Q: The target is an LprI family lysozyme inhibitor from Phyllobacteriaceae: MIVALFDRPDERSKPMRAIAIAIPALFSVMPAFASNWYEGDYQRCADEDTTVDIVMCVGGLHEEWDARLNAAYRTAIEPLEGERRTQFRDVQRAWIAYRDANCGYYRSGEGTIAAIEGNVCMFALTRDRAEELEMLVGQ

The starting antibody Fv, numbered sequentially along each chain, is: VH: EVQLQQSGTVLARPGASVKMSCEASGYTFDWYFMHWLKKRPGQGLEWIGTIYPLNGKTSYNQRFKGKAKLTAVTSTSTAYMELSSLTNEDSAVYYCTRSGPWFPLPNAFSYWGQGTTLTVSS VL: DIQMTQTTSSLSASLGDRVTISCRASQDISNYLTWYQQKPDGTVKLLIYYTKYLRSGVPSRFSGSGSGTDYSLTISNLEQEDVANYFCQQGYSLPWTFGGGTKLEIK

Predicted complex (target, then binder):
Amino acid sequence: MIVALFDRPDERSKPMRAIAIAIPALFSVMPAFASNWYEGDYQRCADEDTTVDIVMCVGGLHEEWDARLNAAYRTAIEPLEGERRTQFRDVQRAWIAYRDANCGYYRSGEGTIAAIEGNVCMFALTRDRAEELEMLVGQ
Amino acid sequence: EVQLQQSGTVLARPGASVKMSCEASGYTFDWYFMHWLKKRPGQGLEWIGTIYPLNGKTSYNQRFKGKAKLTAVTSTSTAYMELSSLTNEDSAVYYCTRSGPWFPLPNAFSYWGQGTTLTVSS
Amino acid sequence: DIQMTQTTSSLSASLGDRVTISCRASQDISNYLTWYQQKPDGTVKLLIYYTKYLRSGVPSRFSGSGSGTDYSLTISNLEQEDVANYFCQQGYSLPWTFGGGTKLEIK
């Protein structure tokens, strides 16, 4: 797992822009389970010229939301004691393991689209969890 | 604020072992990679290895396998590096650094400790 | 191991100048290059990752460029706070390796 996380972002990028543009234009229906992954903050990265530029831009979005997630988690766990604190910590550790594995699955797919999908997965799941915890703590 | 507080200066004799620490605060310790770097005068930094406190997995620079051992204690948010069989080549400043969780930043070192100086002399 | 070389070990410039610091890799690192700033007090900041992407909070007068084996950090409109040691790091292949640094001073 840790070795796979050190793998380079995919340099298999031929100009994915032409392929990606054609694919979204032909299929304007968003998948129900992933419809929000490409919404909101992703739009700040949507117009980048190359696959690698999109991937790196989305990596920056992930860093921003990671800071929010970390802050929300610390606020949520701070008042917890004993068994409730342990349980909440264990839930969050399980969620992190799930996110890493799920997004690793998308990253290991075929073609240049897999690099985008992997990073968008990391960004979107981290954003969604941060928003969930912020809502829990009244932020 | 993210802070990495490293243990103090160490004076050691050849052949001994030393265990230095890196105590993290201001973030959730077990979610992020912790790296260790070596800096000798007149030389660039060397990457020693990385630990993921979430699961305890490690990755080492081949040059430091058998020399360095990385551990982490999540209950105290502290990472440790043990150096064994010390020689004067081990005299250096050692840094702990944190990288962001996963891509694209796992290979970019976002936060740094202040360094621990190790001097090995007879 | 990939060697990272910064041939200029120190650099002197005036306030307001544009300075360029170079970093060369012993092989193609496909833009996996990171720039760090170490202030005189020892504090280290990540400035730029993947050749040209500024870390959040880094002033826009910092920029990065390059490809293949040749990379550069440019500081425009030099300020007193930019007095520091600047070093590069490749993230292309293990082990991660670093340049020797370039110390920037104000005349």
């Amino acid at each position: 797992m840790i070795v796979a996380l050190f793998d380079r972002p995919d340099e298999r990028s031929k100009p994915m822009r032409a392929i990606a543009i054609a694919i979204p234009a032909l299929f304007s229906v968003m998948p129900a389970f992933a419809s929000n992954w490409y919404e909101g903050d992703y739009q700040r990265c949507a117009d980048e010229d190359t696959t690698v530029d999109i991937v790196m831009c989305v990596g920056g979005l992930h860093e921003e939301w990671d800071a929010r997630l970390n802050a929300a988690y610390r606020t949520a766990i701070e008042p917890l004691e004993g068994e409730r604190r342990t349980q909440f910590r264990d839930v969050q550790r399980a969620w992190i393991a799930y996110r890493d594995a799920n997004c690793g699955y998308y990253r290991s797919g075929e073609g240049t689209i897999a690099a985008i999908e992997g990073n968008v997965c990391m960004f979107a799941l981290t954003r969604d969890r941060a928003e969930e915890l912020e809502m829990l703590v009244g932020q | 604020e993210v802070q990495l507080q490293q243990s103090g200066t160490v004076l050691a004799r050849p052949g001994a072992s030393v265990k230095m620490s890196c105590e993290a605060s201001g973030y959730t310790f077990d979610w992020y990679f912790m790296h260790w770097l070596k800096k000798r005068p007149g030389q660039g930094l060397e990457w020693i290895g990385t630990i993921y406190p979430l699961n305890g997995k490690t990755s080492y620079n081949q040059r430091f396998k058998g020399k360095a051992k990385l551990t982490a204690v999540t209950s105290t948010s502290t990472a440790y590096m043990e150096l064994s069989s010390l020689t004067n080549e081990d005299s250096a400043v050692y840094y702990c650094t944190r990288s962001g969780p996963w891509f694209p930043l796992p290979n970019a070192f976002s936060y740094w400790g202040q360094g621990t100086t190790l001097t090995v002399s007879s | 191991d990939i060697q990272m070389t910064q041939t200029t070990s120190s650099l002197s410039a005036s306030l307001g100048d544009r300075v360029t610091i170079s970093c060369r890799a012993s092989q193609d690192i496909s833009n996996y290059l990171t720039w760090y700033q170490q202030k005189p007090d020892g504090t280290v900041k990540l400035l730029i990752y993947y050749t040209k992407y500024l870390r959040s909070g880094v002033p826009s007068r910092f920029s990065g460029s390059g490809s293949g084996t040749d990379y550069s950090l440019t500081i425009s409109n030099l300020e007193q706070e930019d007095v520091a040691n600047y070093f590069c790091q490749q993230g292309y292949s293990l082990p991660w390796t670093f340049g020797g640094g370039t110390k920037l001073e104000i005349k």

A: All structures and outcomes here are computed, not measured.

Q: Heavy-chain Trp31 lies against target Leu69, Asn70, Tyr73, Gln92 and Ile96. Is binding predicted to be better with W31Q?

A: No, worse. Glutamine reaches only Ile96, probably being too slim and polar to cover this patch.

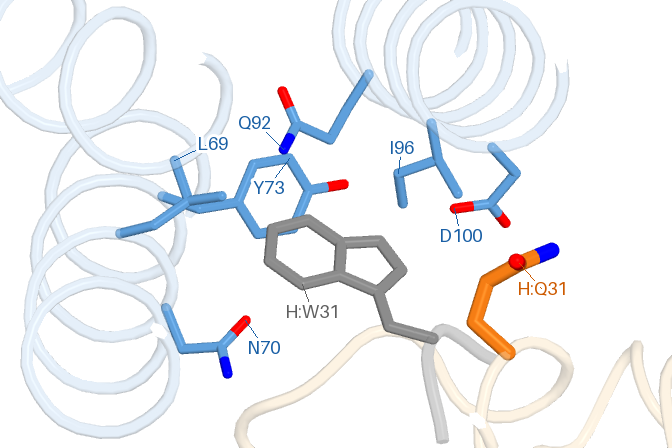
Heavy-chain W31Q near target Tyr73 and Ile96, with the old side chain gray, the new orange and target residues blue. These views use one predicted model apiece and draw its polar contacts as dashes; only those that persist from model to model count as bonds in the text.

Q: Heavy-chain Pro106 touches target Phe6. Which way does predicted binding move with P106W?

A: Upward, and this variant becomes the parent sequence. Tryptophan only grazes target Val3, Leu5 and Ser13, so its contacts hardly explain the gain. The pose shifts, and heavy-chain Tyr32 gains a hydrogen bond to target Asn70.

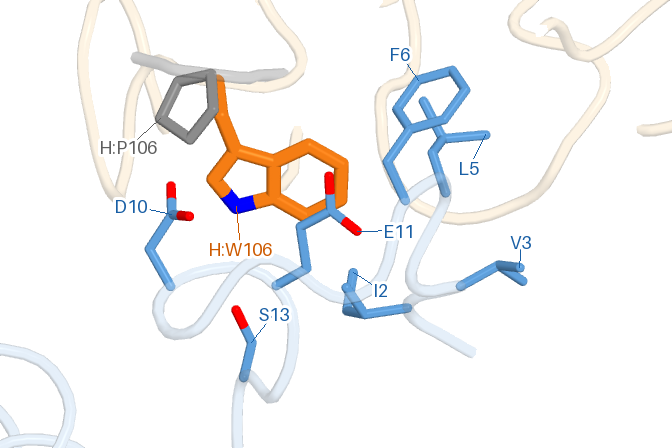
Heavy-chain P106W near target Val3, Leu5, Phe6 and Ser13.

Q: Heavy-chain Asp30 pairs with target Arg93. Heavy-chain Phe103 contacts target Met16, Val55 and Met56, its backbone hydrogen-bonding to Asn119. Light-chain Tyr32 has no consistent partner. What do heavy-chain D30Y and F103W with light-chain Y32F do?

A: They greatly impair predicted binding. No reliable pose emerges, and no single replacement can be blamed.

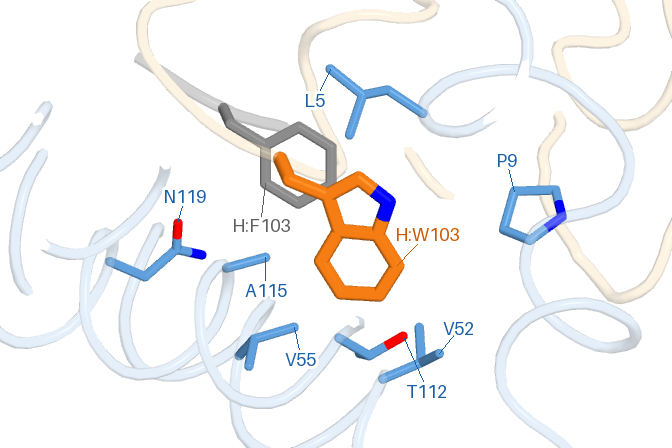
Heavy-chain F103W near target Val55 and Asn119.

Q: Does F103K alone, at that same heavy-chain position, improve predicted binding?

A: No, it is far worse. The pose shifts and lysine sits near target Arg107. Like-charge repulsion and lost hydrophobic contact are plausible causes.

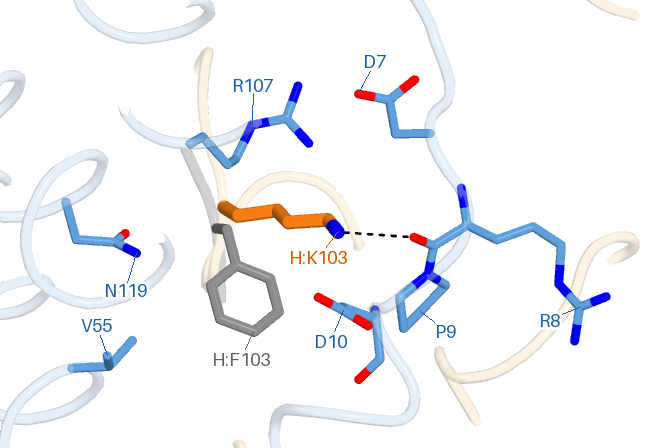
Heavy-chain F103K near target Val55, Arg107 and Asn119.

Q: Heavy-chain Leu54 has no steady contact in the parent sequence. What direction does L54F take?

A: Sharply upward in predicted binding, so it is kept. Phenylalanine rests against target Arg93 and Ile96, with a backbone hydrogen bond to Arg93, while heavy-chain Asp30 gains a salt bridge to target Arg89. The larger ring seems to reach nonpolar surface that leucine misses.

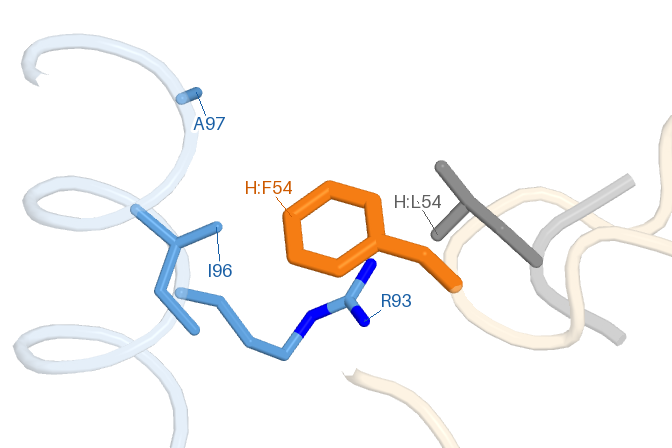
Heavy-chain L54F near target Arg93, Ile96 and Ala97.

Q: Light-chain Tyr53 touches target Val52 and Met56 and hydrogen-bonds to Asp53. What does Y53N do?

A: It weakens modelled binding. Asparagine retains only Met56, apparently unable to supply both a broad surface and a far-reaching hydrogen bond.

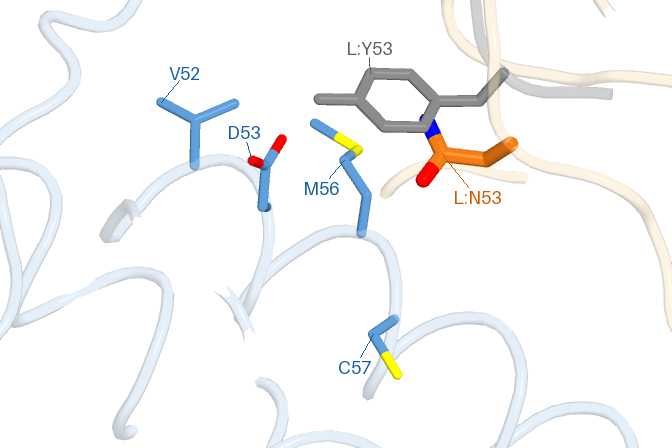
Light-chain Y53N near target Val52, Asp53 and Met56.

Q: Heavy-chain Trp102 meets target Cys103 and Met122 and hydrogen-bonds to Asn119. Is W102M expected to bind better?

A: No, far worse. Methionine touches target Gly59, His62, Asn119 and Met122, but loses Cys103 and the hydrogen bond. This site probably needs tryptophan's rigid ring and its NH donor.

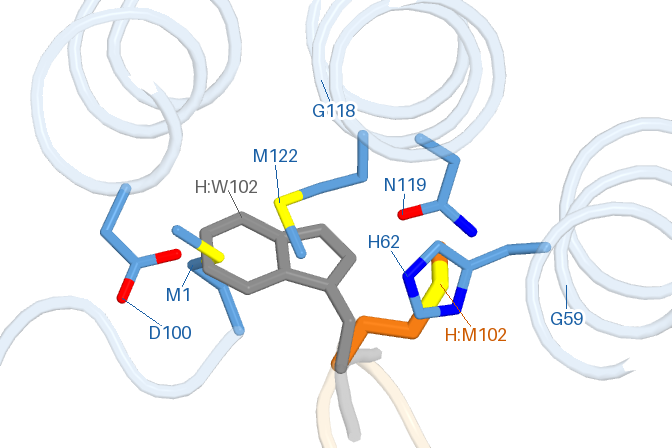
Heavy-chain W102M near target His62, Asn119 and Met122.

Q: Light-chain Ser30 touches target Pro15. Which way does S30Y move binding?

A: Neither way appreciably in the prediction, so serine stays. Tyrosine also touches just Pro15, suggesting that bulk adds little here.

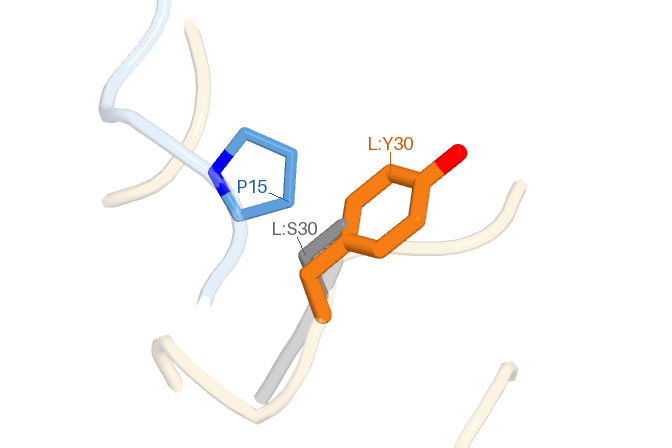
Light-chain S30Y beside target Pro15.

Q: In the heavy chain, Tyr32 hydrogen-bonds to target Asp66 and Asn70, Phe33 touches target Leu5, and Phe103 keeps its earlier contacts. What do Y32R, F33Y and F103Y do together?

A: They severely impair predicted binding. With no dependable pose and three simultaneous replacements, the cause is unresolved.

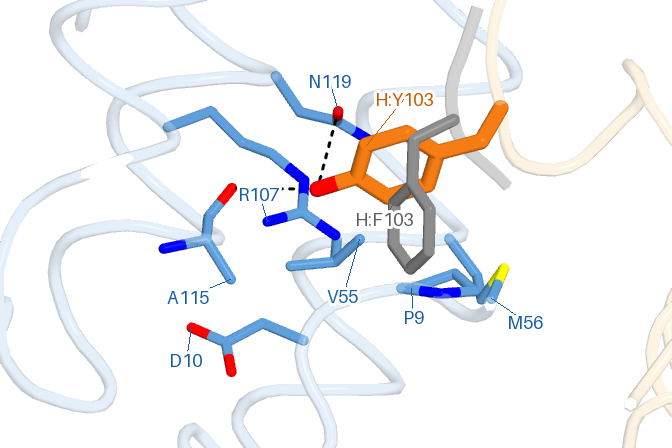
Heavy-chain F103Y near target Val55, Met56 and Asn119.

Q: Light-chain Tyr32 now contacts target Ser13 and Lys14, hydrogen-bonding to the latter's backbone. Does Y32N improve predicted binding?

A: No, it is about the same, and tyrosine stays. Asparagine has no lasting contact, though new heavy-chain contacts with target Phe6 may compensate.

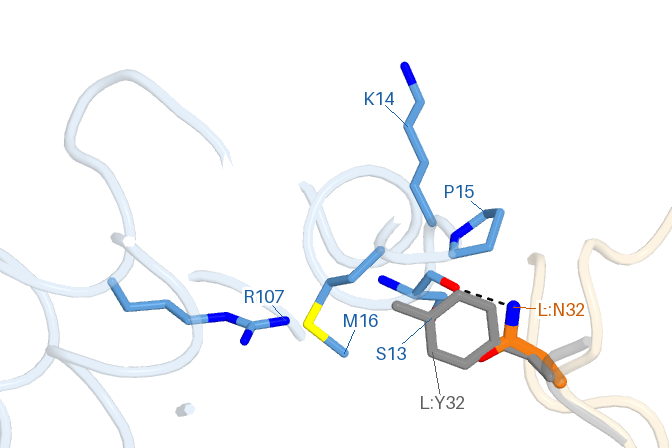
Light-chain Y32N near target Ser13 and Lys14.

Q: Heavy-chain Tyr32 leans on target Asp66 and hydrogen-bonds to it and Asn70. Which way does Y32F send binding?

A: Steeply downward in the prediction, leaving no trustworthy pose. Only the hydroxyl is removed, so its hydrogen bonding is probably central. Losing this tyrosine could also account for the variant containing Y32R.

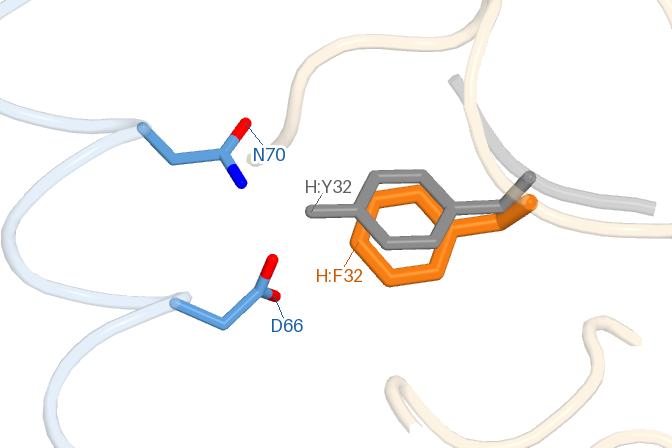
Heavy-chain Y32F laid onto the parent sequence's pose, beside target Asp66 and Asn70.

Q: Heavy-chain Pro104 sits against target Met56. What does P104L do?

A: It strongly impairs computed binding. Leucine touches target Gly59 instead, the pose shifts, and heavy-chain Trp102 loses its hydrogen bond to target Asn119. Proline likely holds the loop in shape for its aromatic neighbors.

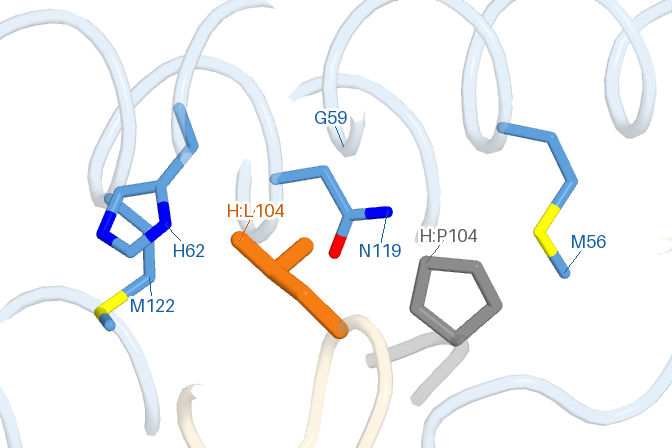
Heavy-chain P104L near target Met56, Gly59 and Asn119.

Q: Light-chain Tyr53 still contacts target Val52, Asp53 and Met56. Is predicted binding better with Y53R?

A: No, far worse. Arginine forms salt bridges with target Glu48 and Asp53, but the pose shifts and heavy-chain Phe103 loses its hold on target Met16 and Asn119. Like asparagine, arginine gives up Val52, suggesting that the ring's fit matters more than charge pairing.

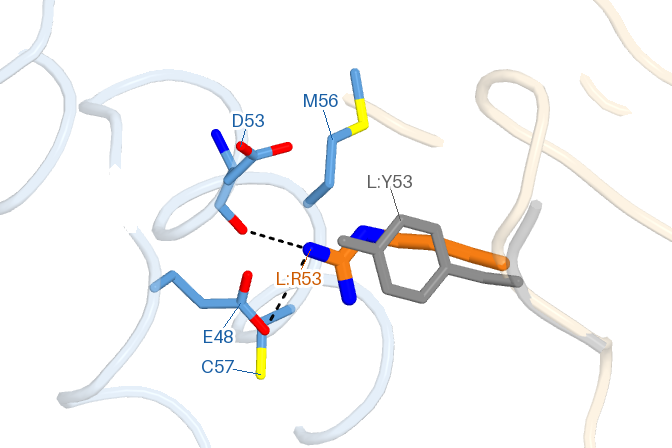
Light-chain Y53R near target Glu48, Asp53 and Met56, with the old binder laid onto the new pose.

Q: Heavy-chain Gly100 has no regular contact, heavy-chain Leu105 brushes target Glu63, and light-chain Tyr92 touches target Ser13 with a backbone hydrogen bond. Which way do G100L, L105H and Y92F together move binding?

A: Upward in the prediction, and all three are kept. Leucine lies against target His62, Glu63 and Asp66. Histidine touches target Glu63 and hydrogen-bonds to the Gly59 backbone. Phenylalanine retains target Ser13 and adds Pro15. Fuller coverage of the target helix may help, but no replacement can be credited individually.

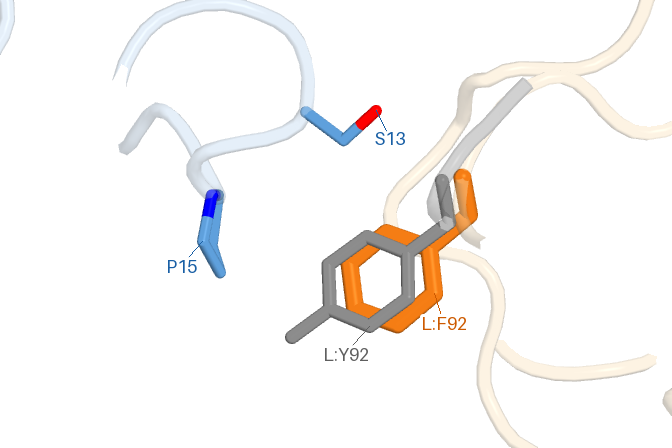
Light-chain Y92F near target Ser13 and Pro15.

Q: Which design is best overall?

A: The one carrying heavy-chain L54F, G100L, L105H and P106W with light-chain Y92F. It is predicted to bind far better than the start, with a confidently modelled interface: VH: EVQLQQSGTVLARPGASVKMSCEASGYTFDWYFMHWLKKRPGQGLEWIGTIYPFNGKTSYNQRFKGKAKLTAVTSTSTAYMELSSLTNEDSAVYYCTRSLPWFPHWNAFSYWGQGTTLTVSS VL: DIQMTQTTSSLSASLGDRVTISCRASQDISNYLTWYQQKPDGTVKLLIYYTKYLRSGVPSRFSGSGSGTDYSLTISNLEQEDVANYFCQQGFSLPWTFGGGTKLEIK

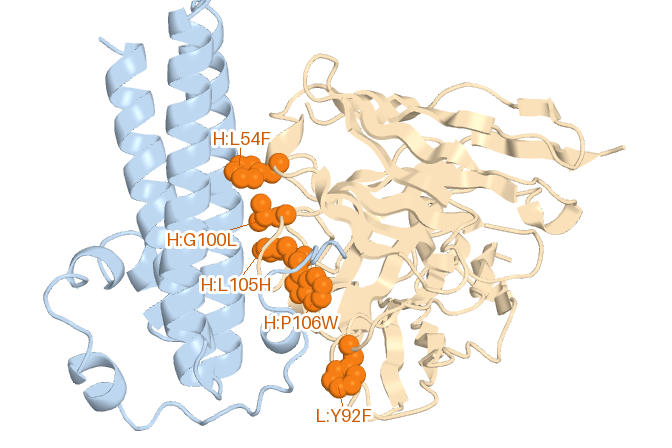
The final complex, with the target pale blue, the binder pale orange and side chains differing from the start as orange spheres.

Q: What does this target want from a binder?

A: The predictions favor aromatic side chains along its helices. In the heavy chain, that means Trp31 over target Tyr73 and Ile96, Phe54 against target Arg93 and Ile96, Trp102 by target Asn119 and Met122, and Phe103 by target Val55 and Met56. They also favor heavy-chain Tyr32 with its hydroxyl at target Asp66 and Asn70, rigid heavy-chain Pro104, and light-chain Tyr53 spanning target Val52, Asp53 and Met56.

Heavy-chain Trp106 helps for unclear reasons, and the three replacements last added are supported only as a set. Light-chain positions 30 and 32 appear more tolerant. The predictions argue against swapping the central rings for slimmer or charged side chains, placing positive charge near target Arg107, or gaining salt bridges at the cost of the pose.